The target is a PRD domain-containing protein from Streptobacillus, possibly just one domain of it.

Target sequence: MENLKMRVDILKQAGVIDENISSNVLKVIDMFKDKYNISLNEENGSMLVTHLTMMLKRMRDGESINPLESEELEELKTFTVYENAKDIYSKIEESINQKIDENEHGFMMTHLVTLLGGN

Starting nanobody (VHH), numbered sequentially along the chain: QVQLQESGGGLVQPGGSLRLSCAASGLSIRINPVSWYRQAPGKERELVATTGLLGRRTQYADSVKGRFTISRDNAKNTVSLQMNSLKPEDTAVYYCNLRSYIAGITTDYWGQGTQVTVSS

Predicted structure:
């Protein structure tokens, strides 16, 4: 957990992200611990936190990405943890007080399903 | 730095089998699509097989369906291509491709290739 928070702070100090983005990423990291008893670290959370950080930067800048292919998105729904990932996705939106861009949805869900054990 | 290293190519008779391996370093294959491509002399590089995001979906070129099998080993960070019932038409350099979506940026990583030759 501390290494990921340090990474976010380094990006802020380097000017890659602003205070608002940094604060929201830290809120999400804390939310995982506080609501789900999941301590994000370099092994389980590096990719998720990196994507979240750059996603917030894109949303601030009005930029978009190509969405996950529809076949891959439908495959995510077959995972037993999919409903739990959906709940966490909603809690992320609450934590950052904004809706996630729909083109980001599939990639964020991929990271969440992976975090939850991806079966 | 991300690197892909193919191995397992060689010379084999028609009807024979080979198993190709693609070892990835610097990036996990767990959530990233990995594909095998091949390029025969004088031809365009063509898709052979894909193991999709999280490894749930696989896709094969029509010319190899039923003969080739792609598989993942997340613990070893490797992807394999089992090639059975090989034909002279399968002769090509085979390349491993990893497509990363980190930070919403699509990046394709390629290996150096491994030669497969099917000849009597």
């Amino acid at each position: 957990m501390e290494n990921l928070k340090m990474r976010v702070d380094i990006l802020k100090q380097a000017g890659v992200i602003d205070e608002n983005i940094s604060s929201n990423v830290l809120k999400v990291i804390d939310m995982f611990k506080d609501k789900y008893n999941i301590s994000l670290n370099e092994e389980n959370g590096s990719m998720l936190v990196t994507h979240l950080t750059m996603m917030l930067k894109r949303m601030r800048d009005g930029e978009s990405i190509n969405p996950l292919e529809s076949e891959e998105l439908e495959e995510l729904k077959t995972f037993t943890v999919y409903e739990n990932a959906k709940d966490i996705y909603s809690k992320i939106e609450e934590s950052i007080n904004q809706k996630i861009d729909e083109n980001e949805h599939g990639f964020m869900m991929t990271h969440l399903v992976t975090l939850l054990g991806g079966n | 730095q991300v690197q892909l290293q193919e191995s397992g190519g060689g010379l084999v008779q028609p009807g024979g089998s080979l198993r190709l391996s693609c070892a990835a370093s610097g990036l996990s294959i767990r959530i990233n699509p990995v594909s095998w491509y091949r390029q025969a002399p004088g031809k365009e590089r063509e898709l052979v097989a894909t193991t999709g995001l999280l490894g749930r979906r696989t896709q094969y070129a029509d010319s190899v369906k039923g003969r080739f099998t792609i598989s993942r080993d997340n613990a070893k960070n490797t992807v394999s291509l089992q090639m059975n019932s090989l034909k002279p038409e399968d002769t090509a350099v085979y390349y491993c491709n990893l497509r990363s979506y980190i930070a919403g940026i699509t990046t394709d990583y390629w290996g150096q290739g491994t030669q497969v030759t099917v000849s009597s």

All structures and effects on binding described here are computed predictions, not measurements.

The first mutant combines Arg30Tyr in the binder's CDR1 with Arg56Tyr in its CDR2, and is predicted to bind more weakly than the starting design. Arg30 only grazes the target's Thr114, Gly117 and Gly118. Arg56 is much more involved: it lies against the target's Glu75 and Phe79 and hydrogen-bonds to Thr78, while its backbone bonds to Glu75. With tyrosine at both positions, the nanobody cannot be placed reliably on the target. A rigid ring may be a poor substitute for the long, flexible Arg56, but the two effects cannot be separated. Both arginines stay.

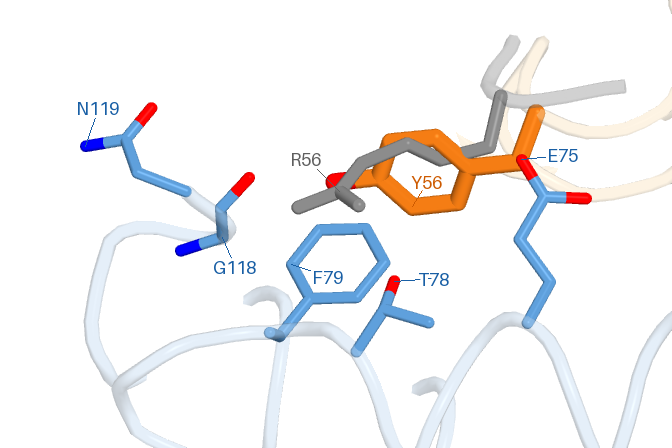
Arg56Tyr laid onto the earlier design's pose near the target's Glu75, Thr78 and Phe79, with the old side chain gray, the new one orange and target residues blue. Here and below, any dashes link polar atoms that lie close in one sampled model; the discussion ignores those that don't recur across predictions.

Leu27Ala, in CDR1 of the binder, leaves predicted binding about as it is. Leu27 just brushes the target's Met47, and alanine makes no consistent contact. The leucine side chain therefore seems to contribute little, though trimming it brings no benefit either. The starting design remains the best design so far.

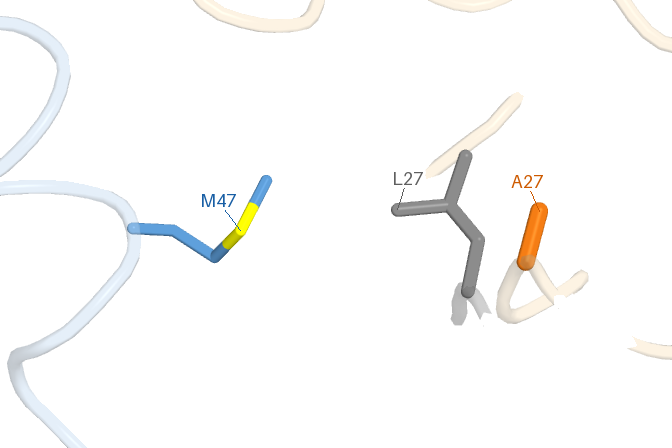
Leu27Ala beside the target's Met47.

Predicted affinity for the target is reduced after the paired mutations Arg56His and Tyr101Ser. These alter two loops at once: Arg56 in CDR2 engages the target's Glu75, Thr78 and Phe79, and Tyr101 in CDR3 rests against its Phe107. The mutant has no dependable bound structure. Histidine is shorter than arginine and mostly uncharged, and serine has no ring to set against Phe107, so either change could be responsible. Neither is kept.

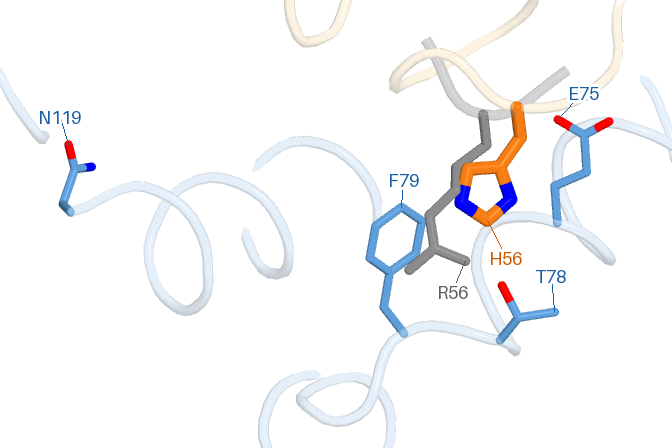
Arg56His with the target's Glu75, Thr78, Phe79 and Asn119.

The Gly52Ser mutant is expected to bind more strongly than the starting design. Gly52, in CDR2, has no side chain and makes only a glancing contact with the target's Glu72. Serine adds a hydrogen bond to Glu75, on the same target helix. A small hydroxyl is a good partner for a carboxylate and takes up little room, which likely explains the gain. This mutant becomes the best design so far.

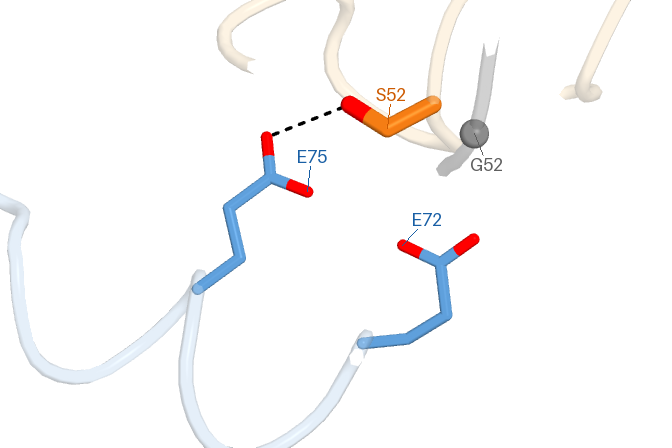
Gly52Ser with the target's Glu72 and Glu75.

Versus the best design so far, Arg57Phe is predicted to bind better. Arg57, in CDR2, forms salt bridges with the target's Glu71 and Glu72. Phenylalanine gives these up and lies against Glu75 and Thr78. The neighbouring binder residues adjust too: the backbone of Leu53 trades its hydrogen bond to Glu72 for one to Glu75, and Leu54 gains both a backbone bond and packing with Glu75.

An arginine facing glutamates looks ideal, but exposed salt bridges compete with water and often yield little. The ring appears to be worth more, perhaps because it lets the loop settle around Glu75. Phe57 is carried forward with Ser52.

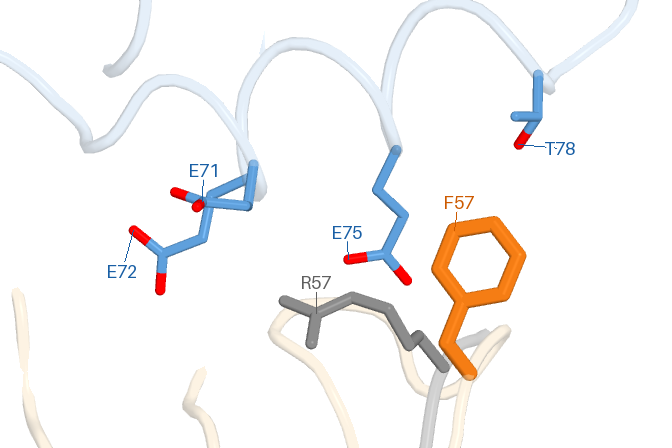
Arg57Phe with the target's Glu71, Glu72, Glu75 and Thr78.

The Tyr101Phe mutant, set against the best design so far, is predicted to bind far more weakly. In the current design, Tyr101 in CDR3 sits against the target's Leu68, Glu72 and Phe107 and hydrogen-bonds to Glu72. Phenylalanine keeps only the contact with Phe107. The two side chains differ by just a hydroxyl, so that group probably ties the ring to Glu72 and holds it where it can also reach Leu68. Tyr101 stays.

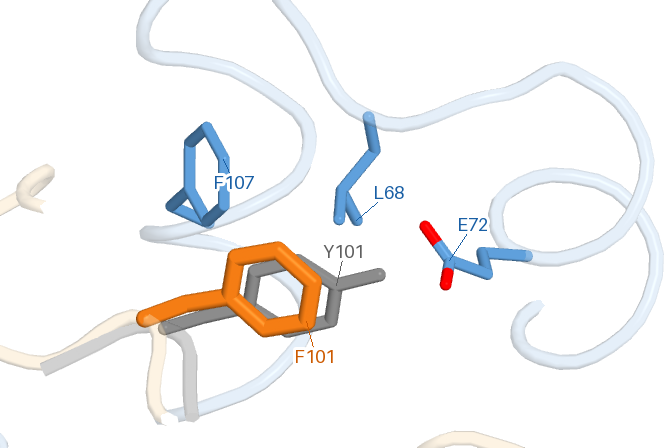
Tyr101Phe with the target's Leu68, Glu72 and Phe107.

Leu54Asn, in CDR2 of the binder, greatly weakens predicted binding. Leu54 leans on the target's Glu75 and Phe79, and its backbone hydrogen-bonds to Glu75. With asparagine there, no trustworthy complex emerges. Asparagine is not much smaller than leucine, but its amide is polar, and it is presumably costly to pull out of water and place against the ring of Phe79. The mutation is dropped.

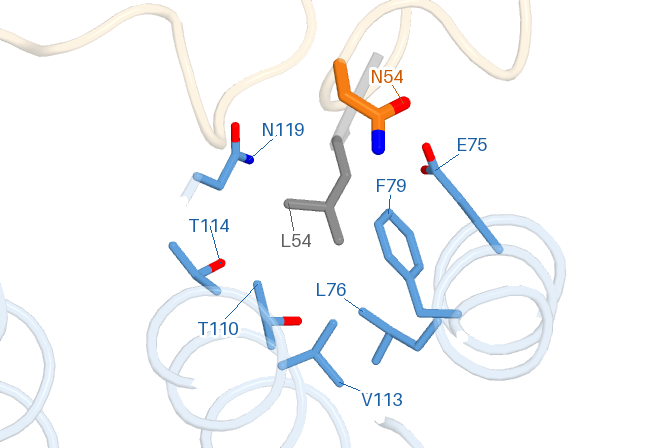
Leu54Asn laid onto the earlier design's pose, with the target's Glu75, Leu76, Phe79, Thr110, Val113 and Thr114.

Computed affinity is sharply reduced after Leu54Ala. Again the binding mode is uncertain, so the leucine's contacts with the target's Glu75 and Phe79 have no counterpart to compare. Alanine is nonpolar, but its methyl group is probably too short to cover Phe79. Together with the asparagine result, this suggests that the position needs both some bulk and a nonpolar surface. Leu54 is retained.

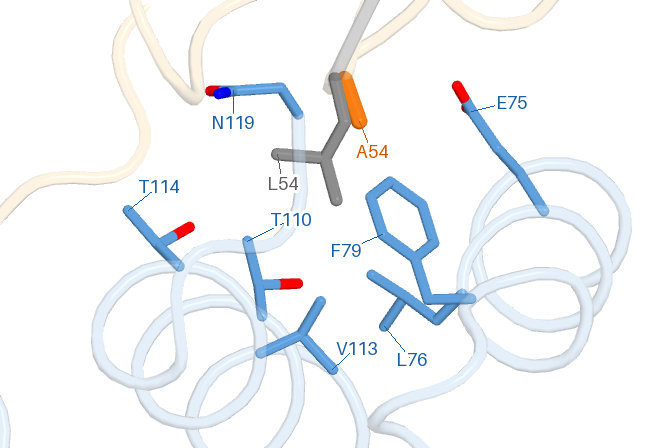
Leu54Ala with the target's Glu75, Leu76, Phe79, Thr110, Val113 and Thr114.

The Leu54Tyr mutant is expected to bind about as strongly as the best design so far. Tyrosine preserves the backbone bond to the target's Glu75 and the packing on Glu75 and Phe79. It also reaches Leu76, Gly118 and Asn119, and hydrogen-bonds to Thr114 and the backbone of Thr110. Elsewhere in the binder, Phe57 picks up a contact with the target's Glu74, while Leu53 loses its contact with Thr110.

The site evidently has room for a large ring, but a wider set of contacts does not improve the prediction. The cost of burying the hydroxyl, or the loss at Leu53, may offset the gains. Leucine stays.

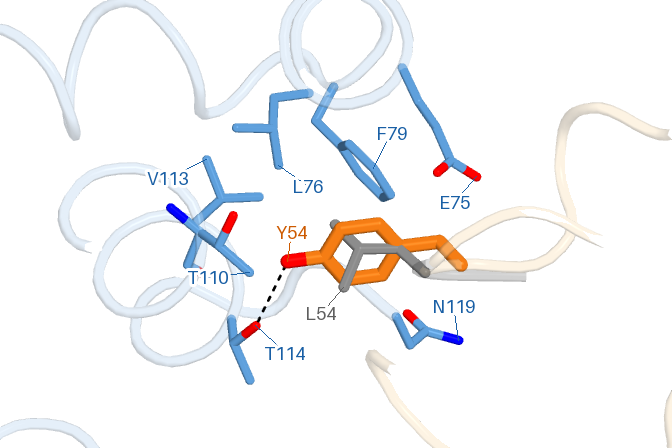
Leu54Tyr with the target's Glu75, Leu76, Phe79, Thr110, Val113 and Thr114.

Compared with the best design so far, the double mutant Arg56Ser with Phe57Asn is predicted to bind much worse. Arg56 lies along the target's Glu75 and Phe79, hydrogen-bonds to both the side chain and backbone of Thr78, and uses its own backbone to bind Glu75. Phe57 covers Glu75 and Thr78. With two small polar residues in their place, the nanobody finds no well-defined position. CDR2 probably loses too much of the surface it lays over this helix, although the share due to each mutation is unknown. Both are discarded.

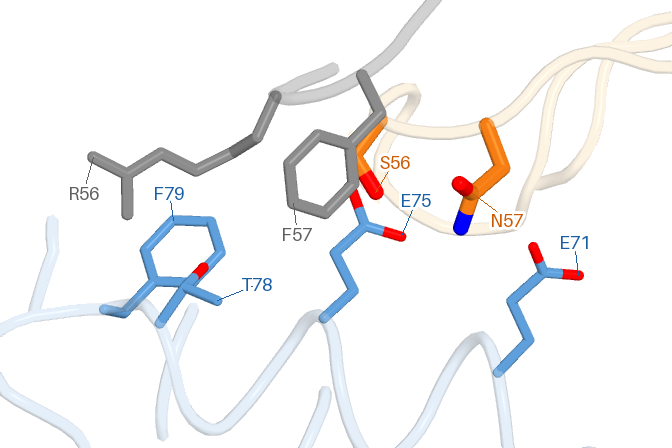
Arg56Ser and Phe57Asn with the target's Glu71, Glu75, Thr78 and Phe79.

For the Ser52Asn mutant, the prediction is far weaker binding than for the best design so far. Ser52 hydrogen-bonds to the target's Glu75, whereas the asparagine version yields no reliable complex. Asparagine can donate hydrogen bonds too, so polarity alone is not enough. Since serine outperforms both glycine and asparagine, the position seems to call for a donor small enough to fit between the loop and the glutamate. Ser52 is kept.

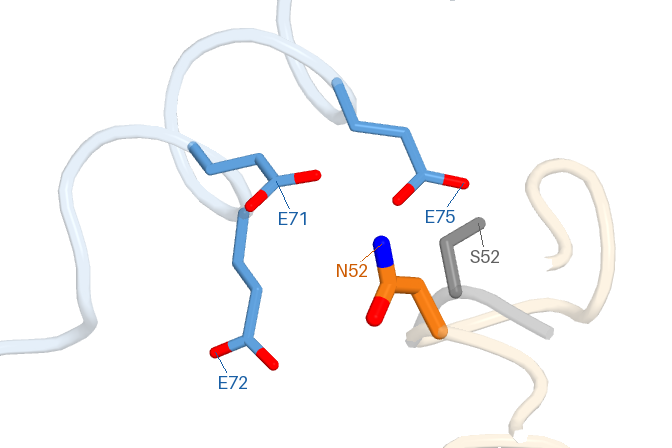
Ser52Asn with the target's Glu71, Glu72 and Glu75.

Arg30Gln and Asn32Ser, made together in CDR1 of the binder, greatly strengthen predicted binding. Arg30 grazes the target's Asn119, and Gln30 grazes Thr114 instead. Position 32 has no lasting contact with the target as either asparagine or serine. These contacts do not explain so large a gain. An effect on the shape of CDR1, or the removal of a positive charge, is possible, but neither mutation can be credited alone. Both join Ser52 and Phe57 in the best design so far.

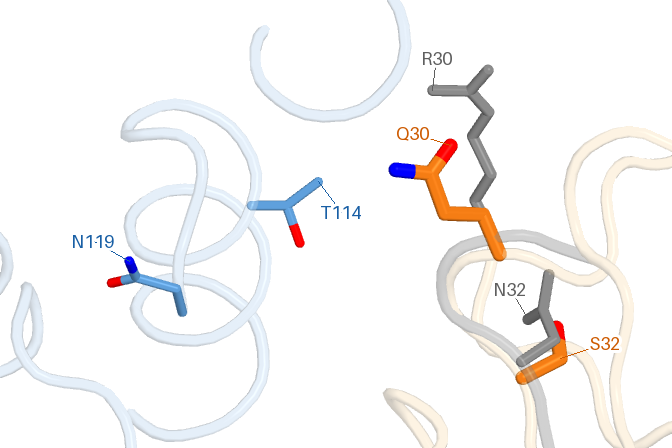
Arg30Gln and Asn32Ser with the target's Thr114 and Asn119.

Predicted affinity falls steeply after Gly55Lys. Gly55, in CDR2, hydrogen-bonds through its backbone to the target's Glu75. Lysine keeps that bond but adds no salt bridge, despite the acidic helix nearby, so the contacts do not account for the loss. Glycine can adopt backbone angles that are strained for other residues, and this turn may depend on them. Gly55 stays.

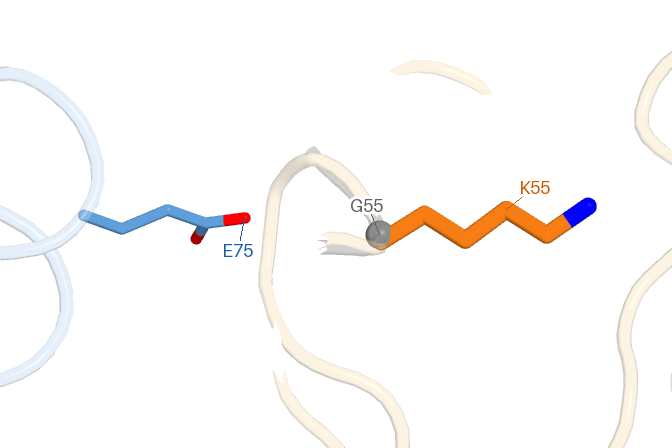
Gly55Lys beside the target's Glu75.

The Leu54Val mutant is expected to bind about as well as the best design so far. In that design, Leu54 has its backbone bond to the target's Glu75 and rests on Phe79. Valine keeps both and also touches Glu75 and Leu76. It is smaller than leucine, but its branched, nonpolar side chain apparently supplies the bulk that alanine lacks. With no clear gain, the mutation is not adopted.

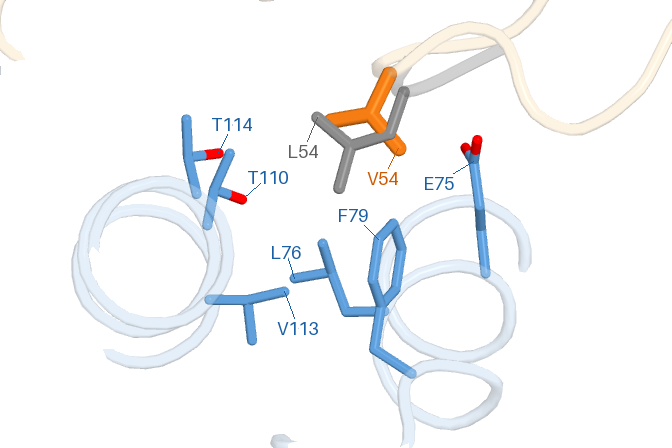
Leu54Val with the target's Glu75, Leu76, Phe79, Thr110, Val113 and Thr114.

Versus the best design so far, Gly55Ile is predicted to bind far worse. Glycine's backbone bonds to the target's Glu75, but with isoleucine the complex cannot be modelled with confidence. A flexible charged side chain and a branched nonpolar one both cause large losses here. This suggests that the trouble lies in adding a side chain of any real size, whether through backbone strain or crowding against the helix. Glycine is retained.

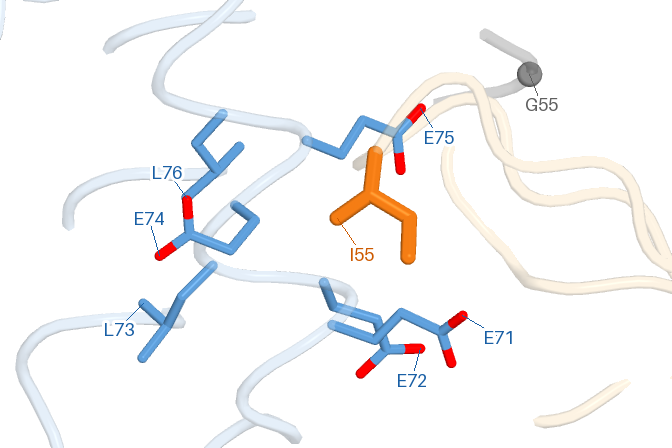
Gly55Ile laid onto the earlier design's pose, with the target's Glu71 to Leu76.

The Leu54Met mutant and the best design so far are predicted to bind about equally. Methionine keeps the backbone bond to the target's Glu75 and the contact with Phe79, and, like valine, adds packing on Glu75 and Leu76. Leucine, valine, methionine and tyrosine thus all serve, which suggests that this patch needs nonpolar cover but is tolerant about its shape. Leu54 remains.

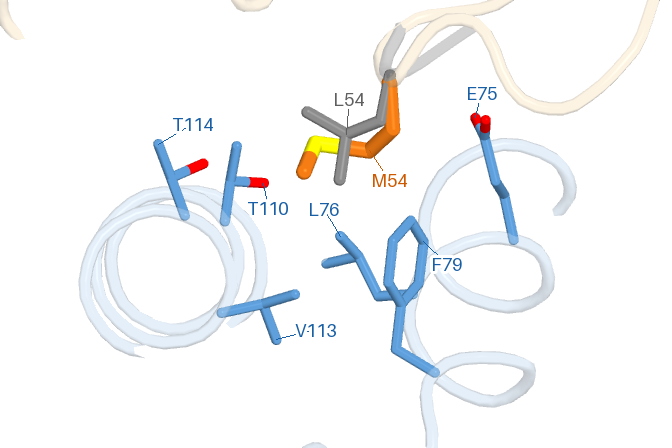
Leu54Met with the target's Glu75, Leu76, Phe79, Thr110, Val113 and Thr114.

Gln30Ile in CDR1, combined with Tyr101Phe in CDR3, weakens predicted binding. Position 30 only skims the target's Thr114 with either side chain. Phe101 again holds on to Phe107 but loses the packing on Leu68 and Glu72 and the hydrogen bond to Glu72. Because Tyr101Phe alone caused a large predicted loss in an earlier design, it is the likelier cause, while the effect of Ile30 remains unresolved. Neither mutation is kept.

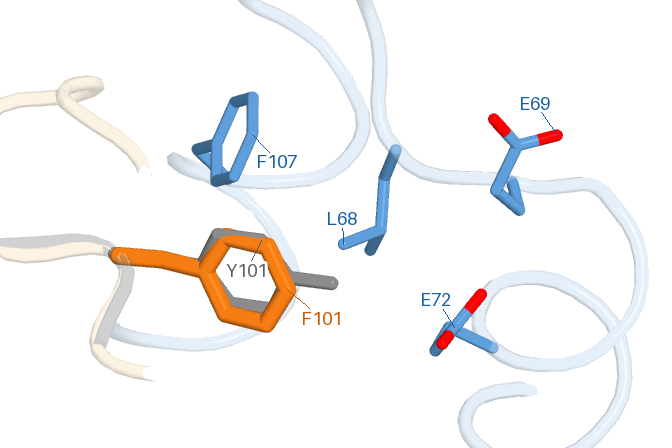
Tyr101Phe with the target's Leu68, Glu69, Glu72 and Phe107.

The best design overall carries Arg30Gln, Asn32Ser, Gly52Ser and Arg57Phe. It is predicted to bind far better than the starting nanobody, and its interface is modelled with confidence.

Final sequence: QVQLQESGGGLVQPGGSLRLSCAASGLSIQISPVSWYRQAPGKERELVATTSLLGRFTQYADSVKGRFTISRDNAKNTVSLQMNSLKPEDTAVYYCNLRSYIAGITTDYWGQGTQVTVSS

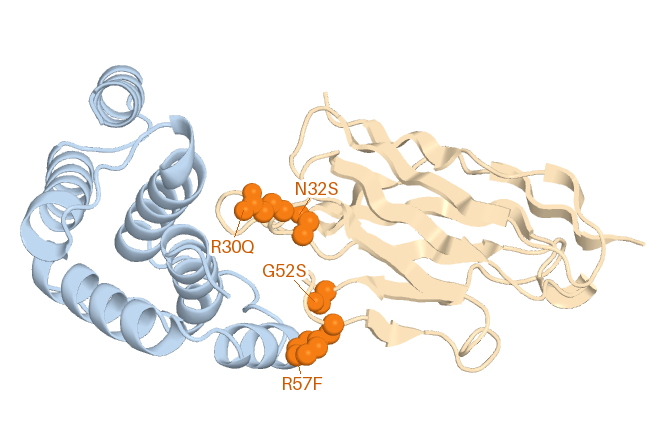
The whole final complex, with the target pale blue, the binder pale orange and the side chains that differ from the start as orange spheres.

For this target, the predictions favor a CDR2 loop wrapped around the target's Glu75, which takes hydrogen bonds from the binder's Ser52 and from the backbone of residues 53 to 56. Position 52 does best with a small hydroxyl and position 55 with glycine. Position 54 needs a nonpolar or aromatic side chain, of about valine's size or larger, against the target's Phe79. At position 57, phenylalanine lying on Glu75 and Thr78 is preferred to a salt-bridging arginine. Arg56, which reaches the target's Thr78, Phe79 and Asn119, looks worth keeping, although it is only ever replaced alongside another mutation.

In CDR3, the predictions favor tyrosine at position 101, with its ring against the target's Leu68 and Phe107 and its hydroxyl on Glu72. The backbones of the binder's Ala103 and Gly104 bond to the target's Arg58 and His51 respectively, and Ile31 in CDR1 rests on Met47 and Thr114, though none of these three binder positions is varied. Gln30 and Ser32 are favored as a pair, despite making almost no contact.

The changes to avoid, by these predictions, are asparagine at 52, a tiny or small polar residue at 54, a bulky side chain at 55, small polar residues at 56 and 57 together, and loss of the hydroxyl at 101. Although the target's helix is acidic, the favored way to meet it is with well-placed hydrogen bonds and close packing, rather than simply more positive charge.